# An antibody Fv against a bacterial nuclease domain

The starting design is an antibody Fv set against a Phage-Barnase-EndoU-ColicinE5/D-RelE like nuclease 3 domain-containing protein from Bacteria candidate phyla. Every structure and every effect on binding described here comes from computation, not experiment.

Target: MVLTMDVQIDIKEVTIEFNEEKNLLLKETRKISFDEIIEAIDKNQILDDIEHRDKKRYLQQKILVVRVKNYVYAILYVRDKKRGVIFLKTIYPSRVLTKKYIK

Starting design: VH: QVQLVQSGAEVKKPGASVKVSCKASGYTFTFHNINWMRQAPGQGLEWMGWINPFNGRTKYADKFQGRVTFTLDTSISTAYMELSRLRSDDTAVYYCAREDEEYGYTKAYWGQGTLVTVSS VL: DVVMTQSPLSLPVTLGQPASISCRSSQSVVSQIGKDRLHWYLQKPGQSPQLLIYKASNRASGVPDRFSGSGSGTDFTLKISRVEAEDVGVYYCMQDRHNPYTFGQGTKLEIK

Backbone model:
Amino acid sequence: MVLTMDVQIDIKEVTIEFNEEKNLLLKETRKISFDEIIEAIDKNQILDDIEHRDKKRYLQQKILVVRVKNYVYAILYVRDKKRGVIFLKTIYPSRVLTKKYIK
Amino acid sequence: QVQLVQSGAEVKKPGASVKVSCKASGYTFTFHNINWMRQAPGQGLEWMGWINPFNGRTKYADKFQGRVTFTLDTSISTAYMELSRLRSDDTAVYYCAREDEEYGYTKAYWGQGTLVTVSS
Amino acid sequence: DVVMTQSPLSLPVTLGQPASISCRSSQSVVSQIGKDRLHWYLQKPGQSPQLLIYKASNRASGVPDRFSGSGSGTDFTLKISRVEAEDVGVYYCMQDRHNPYTFGQGTKLEIK
Repeated sequence: MVLTMDVQIDIKEVTIEFNEEKNLLLKETRKISFDEIIEAIDKNQILDDIEHRDKKRYLQQKILVVRVKNYVYAILYVRDKKRGVIFLKTIYPSRVLTKKYIK
Repeated sequence: QVQLVQSGAEVKKPGASVKVSCKASGYTFTFHNINWMRQAPGQGLEWMGWINPFNGRTKYADKFQGRVTFTLDTSISTAYMELSRLRSDDTAVYYCAREDEEYGYTKAYWGQGTLVTVSS
Repeated sequence: DVVMTQSPLSLPVTLGQPASISCRSSQSVVSQIGKDRLHWYLQKPGQSPQLLIYKASNRASGVPDRFSGSGSGTDFTLKISRVEAEDVGVYYCMQDRHNPYTFGQGTKLEIK
């Protein structure tokens, strides 16, 4: 069994922020919201936390892999360590990750 | 129809261990967390922890840390709870329950319970 | 640990009359997305607990509309508008915002 990262996002330790206009757009266009992602995170649905493959173009950006119902989403985020905040930038539904993590 | 069927009642002596099984059917076992609770006779409910069948991660209530272990056999869609170094105050009905994201990840489906009696 | 305090602990009710159960948490149970992580369960005699209300005010599927939940933060109420015989049992509030998850002591509803 492949374990996710040892350090999970703990709501007590990290505040999660996002752009509300982007959130409304995601609801309309991708039928998924940051609110749903945050609830899933709070209820222990993080599957992985990985580095962005193209670190040169996407400096300090990381990817949370989160299960919501029967699908797996990739959430692009950045950390603000000084404020104890992660900022969620966008959500991609991923057929590839869904196949990898949902059997 | 989601169903959780638990193993039968057990009688144990202090100092022993007990392992309760919870066989799931009617859904994809790895998609939903399983929680364990117990209820001493005439008493209220007490949460023991959860296991994520997808990746095997667990959380144990601090009270049980070091004495309880949650395990899985995904090939038969079954979760297990093992409690060691039993004491008389561990006498209780033990429940497994599945979380359901359609109800906000609450414990929407419960097994029938397993009575564990610890007597000297 | 978050202490969940229910009142009353014993609730004799005449059939057809309303009933009300209070639940108070020692800490806020509001999640980061502003939802109350407070739930109500009924355990009928000889049965496993069943979910009635989730996230303070949402009825689970199949739960009659005479059951309603209200409140926020630390103070919550379950109401039954007209008690029926099948409502007998022990009612528990439960929070899953903070580890460990904790239940109230239970309120035993009986027909008098």

Numbering runs sequentially along each chain, not by an antibody scheme. The Fv sits over the target helix bearing Glu39 and Lys43, with heavy-chain Tyr105 lying against both. Light-chain Arg37 and Lys55 form salt bridges with the glutamate, and light-chain Asp96 with the lysine. To one side, the heavy-chain loops reach target Leu47, Arg67 and Lys69.

Each variant is made from, and compared with, the best design so far, called the template.

## Heavy-chain p.Asn55Asp/p.Gly56Leu/p.Gly104Pro, light-chain p.Ile33Tyr

Following these mutations, predicted binding is greatly reduced. In the template, light-chain Ile33 rests on target Asp35 and Ile38, while the other mutated residues make little or no contact. The variant has no reliable pose. Crowding by tyrosine and loss of glycine flexibility are both possible causes.

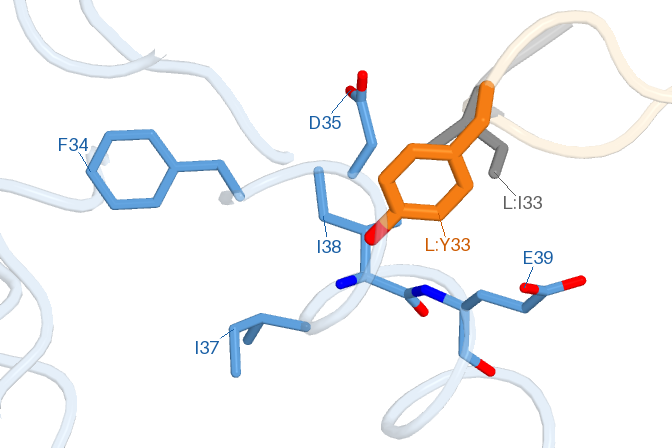
Light-chain p.Ile33Tyr is overlaid on the template's pose, with the old side chain gray, the new one orange, and target residues including Asp35 and Ile38 blue. Only one of the repeated predictions is pictured each time, with dashes for its possible hydrogen bonds; some don't hold up in repeat predictions, and the text doesn't count them.

## Heavy-chain p.Phe31Asn

Swapping in p.Phe31Asn is expected to leave the Fv about as good a binder. The residue loses its packing against target Ile102 but keeps its hydrogen bond to target Arg67, which uses the binder's backbone. The ring appears dispensable, and the template stays unchanged.

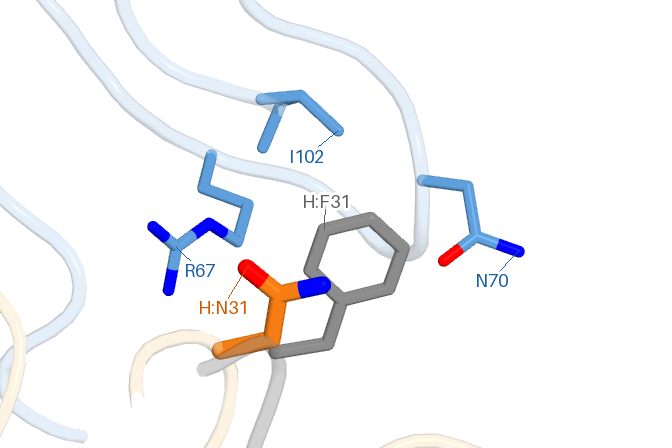
Heavy-chain p.Phe31Asn is shown with target Arg67, Asn70 and Ile102.

## Heavy-chain p.Thr30Tyr/p.Trp50Tyr/p.Gly104Met, light-chain p.Asp96Glu

This variant looks, in prediction, like a far worse binder than the template. It alters both heavy-chain Trp50, which lies against target Asn44, and the light-chain aspartate paired with target Lys43. Glutamate keeps the charge but reaches farther, which may spoil that pairing, although without a dependable pose no single mutation can be blamed.

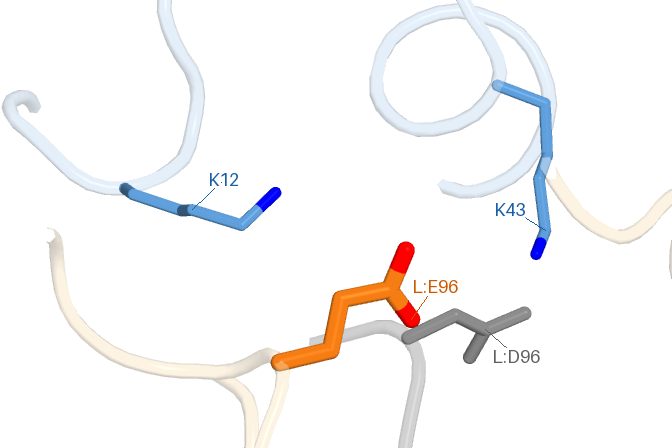
Light-chain p.Asp96Glu is shown with target Lys12 and Lys43.

## Light-chain p.Gln32Tyr/p.Asp96Trp

Modelled with the target, the p.Gln32Tyr/p.Asp96Trp variant is seemingly a much weaker binder. In the template, light-chain Gln32 hydrogen-bonds to the backbone of target Ile16, and light-chain Asp96 holds target Lys43. Bulky aromatics probably substitute poorly at one or both polar sites, though the new arrangement is uncertain.

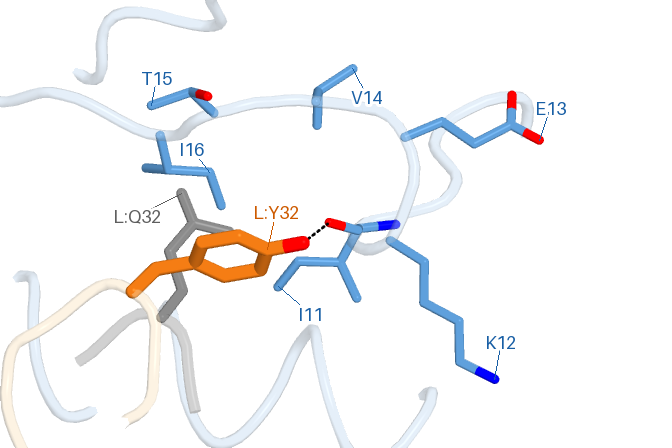
Light-chain p.Gln32Tyr appears beside target Ile11 through Ile16.

## Heavy-chain p.Phe31Val/p.Glu101Gln

Following p.Phe31Val/p.Glu101Gln, computed binding is essentially unaltered. The valine keeps the backbone hydrogen bond to target Arg67 and leans on that residue instead of target Ile102. The glutamine lies against target Lys69 as the glutamate does, suggesting that this contact needs no charge. Neither mutation is retained.

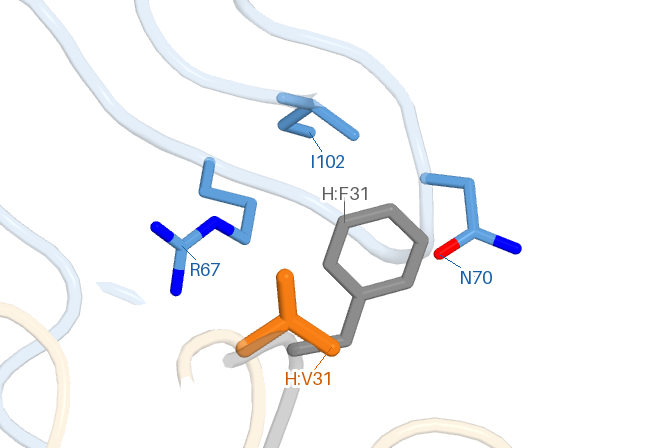
Heavy-chain p.Phe31Val is shown with target Arg67, Asn70 and Ile102.

## Light-chain p.Asp96Arg

Swapping in p.Asp96Arg is predicted to leave the Fv a far weaker binder. The aspartate offers target Lys43 a salt bridge and a backbone hydrogen bond, and with arginine no credible pose emerges. Repulsion is a likely reason, since the new positive charge enters a site where light-chain Arg37 and heavy-chain Lys107 already flank the target lysine.

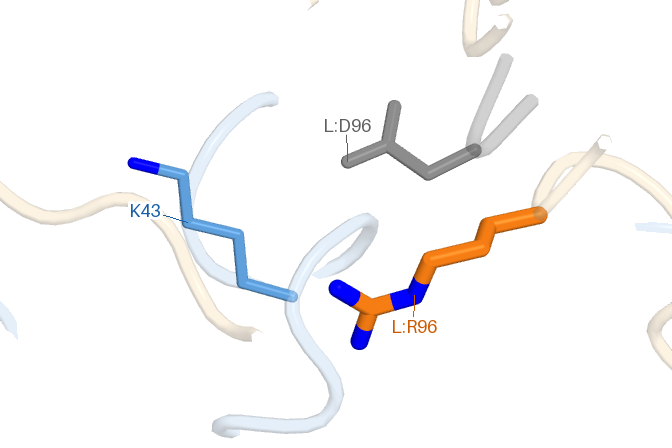
Light-chain p.Asp96Arg appears beside target Lys43.

## Heavy-chain p.Asn55Arg/p.Gly104Ser/p.Tyr105Trp, light-chain p.Asp96Gly

By computation, this variant looks like a much worse binder than the template. It removes the acidic partner of target Lys43 and enlarges heavy-chain Tyr105, which fits against target Glu39, Ala40, Lys43 and Gln45. Either change could be costly, but the variant cannot be placed reliably enough to tell.

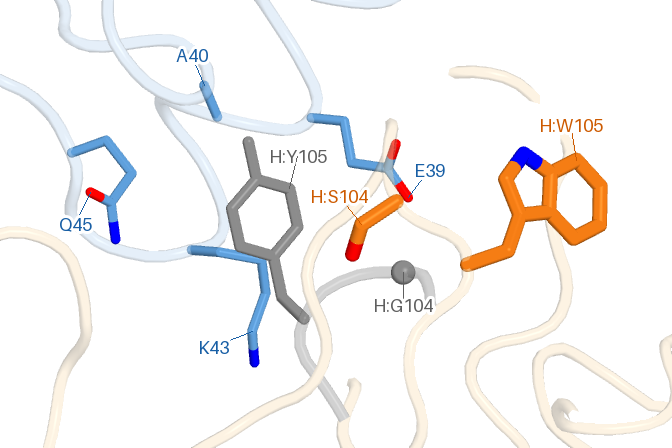
Heavy-chain p.Gly104Ser/p.Tyr105Trp is overlaid on the template's pose near target Glu39, Ala40, Lys43 and Gln45.

## Heavy-chain p.Phe31Asn/p.Asn33Gly/p.Glu99Gly/p.Tyr105Trp

In the modelled complex, this variant is seemingly a far weaker binder. Its pose is unresolved. Because p.Phe31Asn alone is tolerated, suspicion falls on the other mutations. Tryptophan may not fit the tyrosine's seat on the target helix, and the glycines, replacing residues with only marginal contact, may loosen their loops.

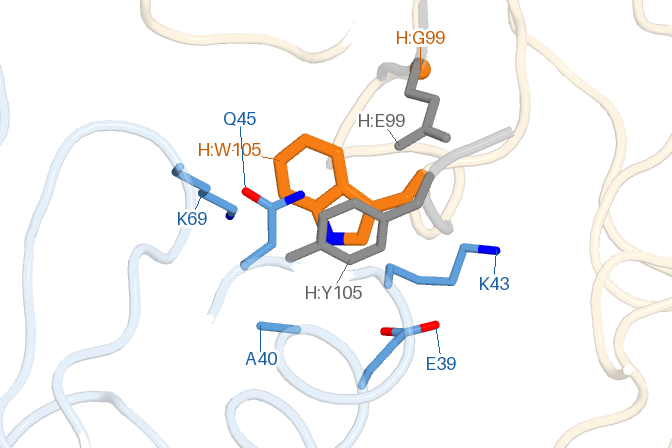
Heavy-chain p.Glu99Gly/p.Tyr105Trp is overlaid on the template's pose near target Glu39, Lys43, Gln45 and Lys69.

## Heavy-chain p.Arg57Trp

Following p.Arg57Trp, predicted binding is enhanced. Where arginine touches target Gln8, tryptophan settles on target Val7 and Ile46, aliphatic partners well suited to an indole ring. Heavy-chain Asn33 and Asn55 gain hydrogen bonds to the backbones of target Asn44 and Ile46, respectively, and light-chain Arg37 comes to rest on target Lys43. One hydrophobic contact thus seems to help seat other residues. This variant becomes the template.

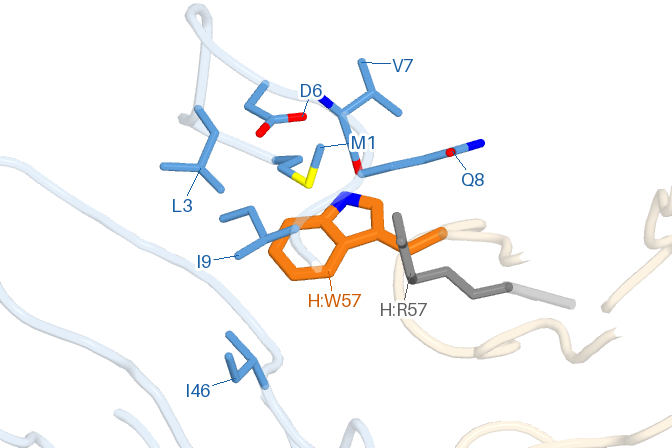
Heavy-chain p.Arg57Trp is shown with target Val7, Gln8 and Ile46.

## Heavy-chain p.Phe54Val/p.Trp57Lys/p.Tyr105Leu, light-chain p.Arg37Ala

Swapping in this set is expected to leave the Fv a much weaker binder. It strips away the rings that meet target Leu47, Ile46 and the helix, along with one salt-bridge partner of target Glu39. No trustworthy pose remains, and the separate costs are unknown.

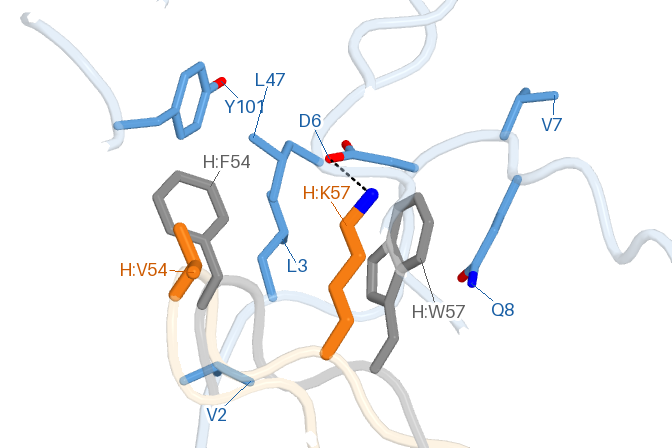
Heavy-chain p.Phe54Val/p.Trp57Lys is shown with target Val7, Leu47 and Tyr101.

## Heavy-chain p.Trp57Pro/p.Tyr105Asn

The p.Trp57Pro/p.Tyr105Asn variant looks, as modelled, like a far worse binder than the template. Its contacts are uncertain, but proline is unlikely to cover target Val7 and Ile46 as tryptophan does, and asparagine lacks the broad face that tyrosine presents to the helix.

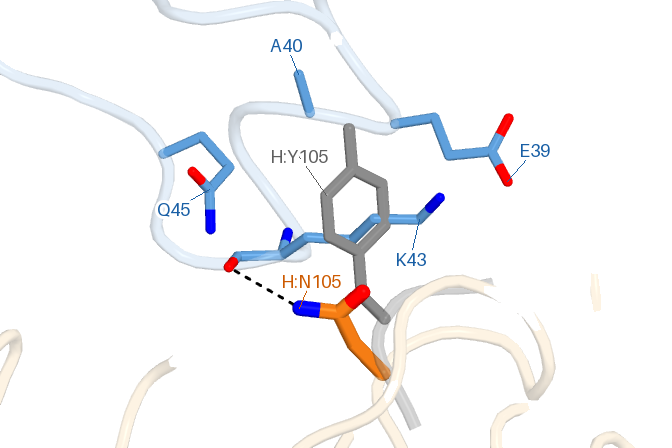
Heavy-chain p.Tyr105Asn appears beside target Glu39, Ala40, Lys43 and Gln45.

## Heavy-chain p.Phe31Asn/p.Phe54Asn/p.Asn55Val/p.Thr106Val

This variant, modelled with the target, is seemingly a stronger binder. Heavy-chain Phe54 offers only packing, against target Leu47 and Tyr101. Its replacement keeps the leucine contact and hydrogen-bonds to target Arg67 and the backbone of target Tyr101. Next door, the valine gives up a hydrogen bond to the backbone of target Ile46 and leans on target Leu47.

Heavy-chain Asn31 sheds the phenylalanine's packing but keeps its backbone bond to target Arg67, heavy-chain Thr30 gains a similar bond, and heavy-chain Val106 makes no steady contact. Exchanging polar and nonpolar character at heavy-chain positions 54 and 55 plausibly matches the surface better, though no mutation is isolated. All four pass into the template.

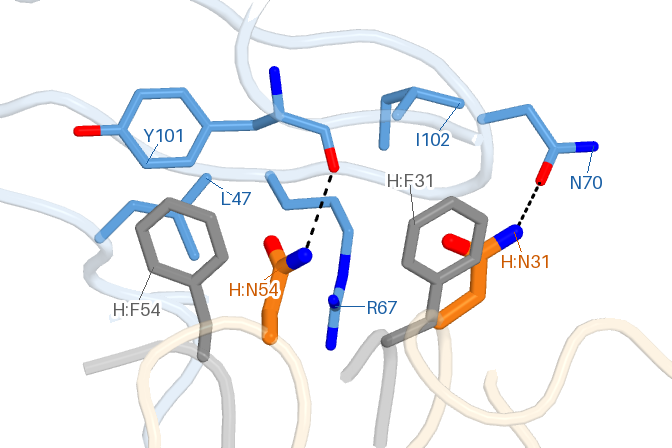
Heavy-chain p.Phe31Asn/p.Phe54Asn is shown with target Leu47, Arg67, Tyr101 and Ile102.

## Heavy-chain p.Ile34Met/p.Lys107Pro

Following p.Ile34Met/p.Lys107Pro, computed binding is enhanced. Neither new residue steadily touches the target, and light-chain Asp96 even loses its backbone hydrogen bond to target Lys43, while keeping the salt bridge. Proline does, however, remove a positive charge from beside that lysine. Relief of repulsion is a reasonable inference, though either mutation might also reshape its loop. Both join the template.

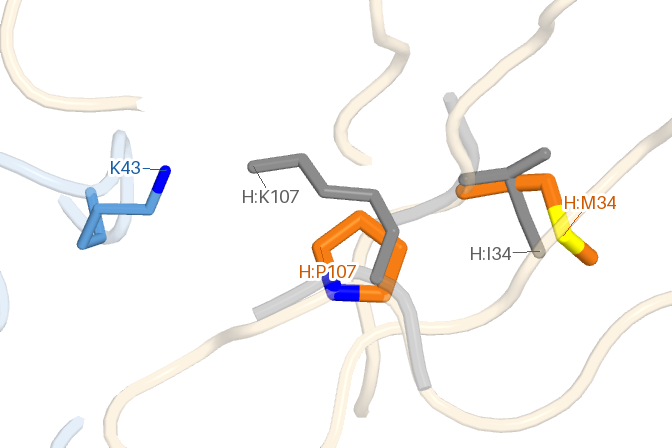
Heavy-chain p.Ile34Met/p.Lys107Pro is shown with target Lys43.

## Heavy-chain p.Asn54Phe/p.Val106Thr

Swapping in p.Asn54Phe/p.Val106Thr is predicted to leave the Fv a weaker binder. Phenylalanine again rests on target Leu47 and Tyr101 but cannot make the asparagine's hydrogen bonds. The light chain also loses contacts with target Ile38 and Asn44, and new heavy-chain bonds to target Lys43 apparently do not compensate. Since heavy-chain position 106 stays out of contact, the result points tentatively to position 54.

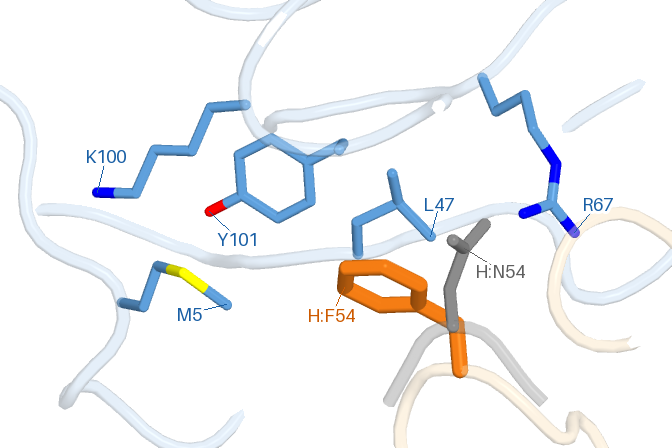
Heavy-chain p.Asn54Phe appears beside target Leu47, Arg67 and Tyr101.

## Heavy-chain p.Asn54Phe/p.Val55Asn/p.Trp57Arg, light-chain p.Ile33Thr

In prediction, this variant looks like a much worse binder than the template. Restoring the original CDR-H2 loop forfeits the hydrogen bonds of heavy-chain Asn54, the valine's packing against target Leu47 and the tryptophan's against target Ile46. Light-chain Thr33 still meets target Asp35 and Ile38, but no longer Glu39. The arginine's new salt bridge with target Asp10 seems a poor exchange for these losses.

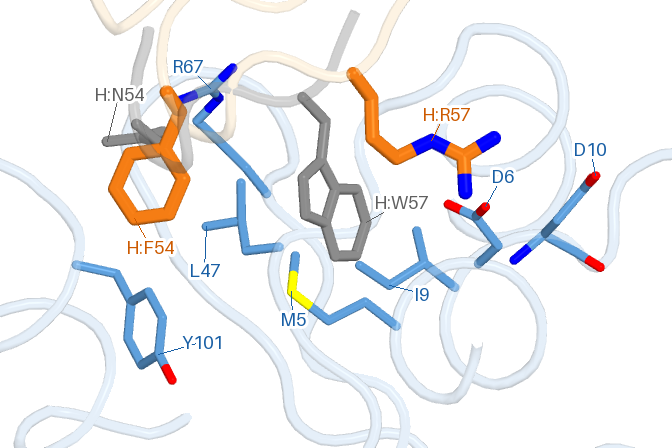
Heavy-chain p.Asn54Phe/p.Trp57Arg is shown with target Asp10, Leu47, Arg67 and Tyr101.

## Heavy-chain p.Asn31Phe/p.His32Tyr

Modelled in complex, the p.Asn31Phe/p.His32Tyr variant is seemingly a weaker binder. Local contacts do not explain this: phenylalanine keeps those with target Arg67 and Ile102, and tyrosine, like histidine, only grazes the arginine. The effect may be indirect, as heavy-chain Glu102 loses its packing against target Lys69 and light-chain Tyr101 its hydrogen bond to target Asn44.

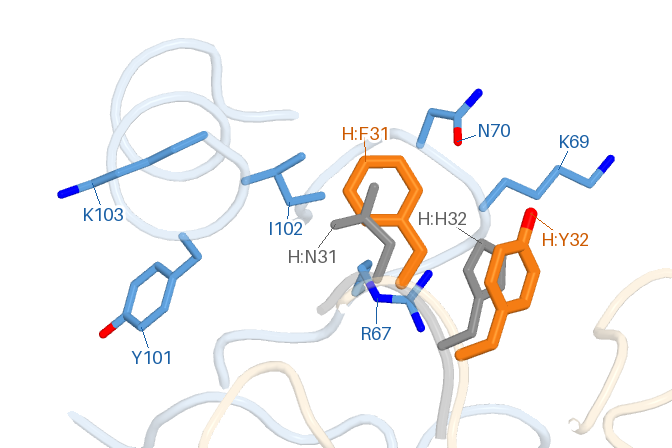
Heavy-chain p.Asn31Phe/p.His32Tyr is shown with target Arg67, Lys69 and Ile102.

## Heavy-chain p.Asn33Ser/p.Asn52Arg/p.Trp57Tyr, light-chain p.Gln32Ser

Following these mutations, predicted binding is sharply reduced. Heavy-chain Arg52 adds hydrogen bonds to target Gln45 and the backbone of target Ile46, but heavy-chain Ser33 loses those to target Asn44 and Arg67. The tyrosine meets target Leu3 instead of Ile46, and light-chain Ser32 holds target Asp42 while releasing Ile16 and Ile38. Heavy-chain Asn54 also loses its hold on target Leu47 and Tyr101. Widespread losses appear to outweigh a local gain.

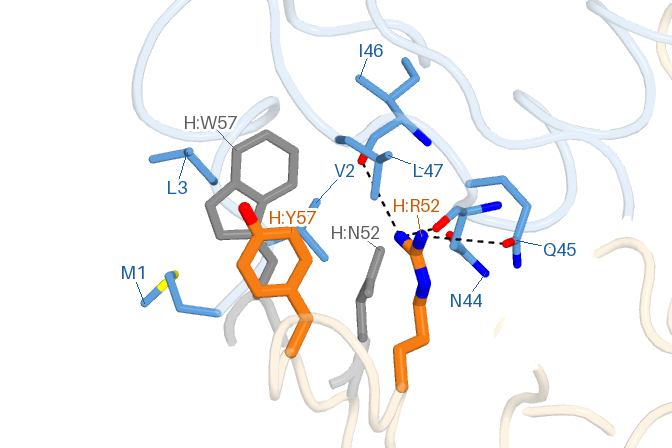
Heavy-chain p.Asn52Arg/p.Trp57Tyr appears beside target Leu3, Asn44, Gln45 and Ile46.

## Heavy-chain p.Trp57Asn/p.Glu99Gly/p.Tyr105Trp, light-chain p.Ile33Phe

Swapping in this set is expected to leave the Fv a far weaker binder. It removes the indole from against target Ile46 and enlarges heavy-chain Tyr105 and light-chain Ile33, both already fitted to the helix. Lost packing and crowding may combine, but there is no firm pose to confirm either.

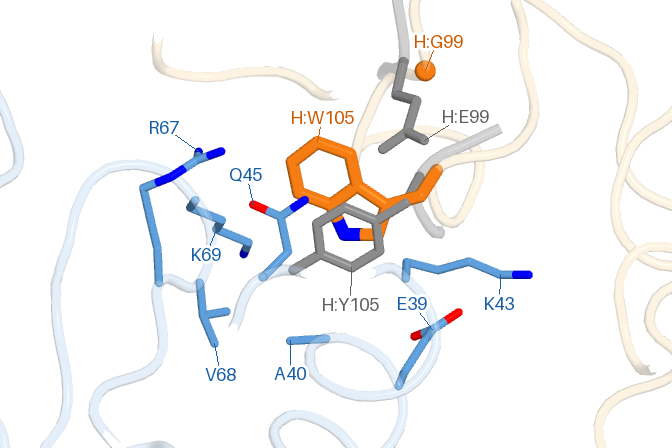
Heavy-chain p.Glu99Gly/p.Tyr105Trp is shown with target Glu39, Lys43, Gln45 and Arg67.

## The final design

The best design overall carries heavy-chain p.Phe31Asn/p.Ile34Met/p.Phe54Asn/p.Asn55Val/p.Arg57Trp/p.Thr106Val/p.Lys107Pro and the original light chain. Its interface is modelled with confidence, and it is predicted to bind far better than the starting design.

Final design: VH: QVQLVQSGAEVKKPGASVKVSCKASGYTFTNHNMNWMRQAPGQGLEWMGWINPNVGWTKYADKFQGRVTFTLDTSISTAYMELSRLRSDDTAVYYCAREDEEYGYVPAYWGQGTLVTVSS VL: DVVMTQSPLSLPVTLGQPASISCRSSQSVVSQIGKDRLHWYLQKPGQSPQLLIYKASNRASGVPDRFSGSGSGTDFTLKISRVEAEDVGVYYCMQDRHNPYTFGQGTKLEIK

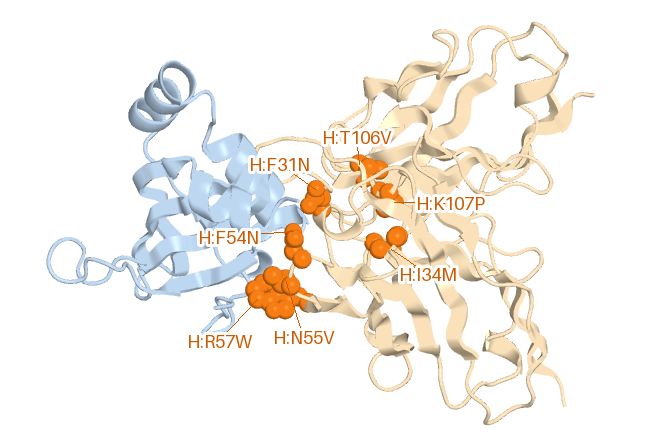
The whole final complex shows the target in pale blue and the binder in pale orange, with side chains that differ from the start as orange spheres.

## What this target wants from a binder

At the target helix, the predictions favor complementary charge: light-chain Asp96 opposite target Lys43, and light-chain Arg37 and Lys55 opposite target Glu39. They also favor keeping the ring of heavy-chain Tyr105, the neighboring Gly104 and the branched light-chain Ile33. Every variant altering these three fares far worse, though always alongside other mutations.

Beside the helix, the favored arrangement is heavy-chain Trp57 and Val55 against the hydrophobic target Ile46 and Leu47, with the tryptophan the only gain isolated by a single mutation. Around them, the compact amides of heavy-chain Asn33, Asn52 and Asn54 supply hydrogen bonds to the target backbone or to target Arg67. Heavy-chain position 31 bonds through its backbone and is comparatively tolerant.

The predictions argue against extra positive charge near target Lys43, bulkier residues against the helix, and trading the CDR-H2 packing and hydrogen bonds for new contacts made by arginine.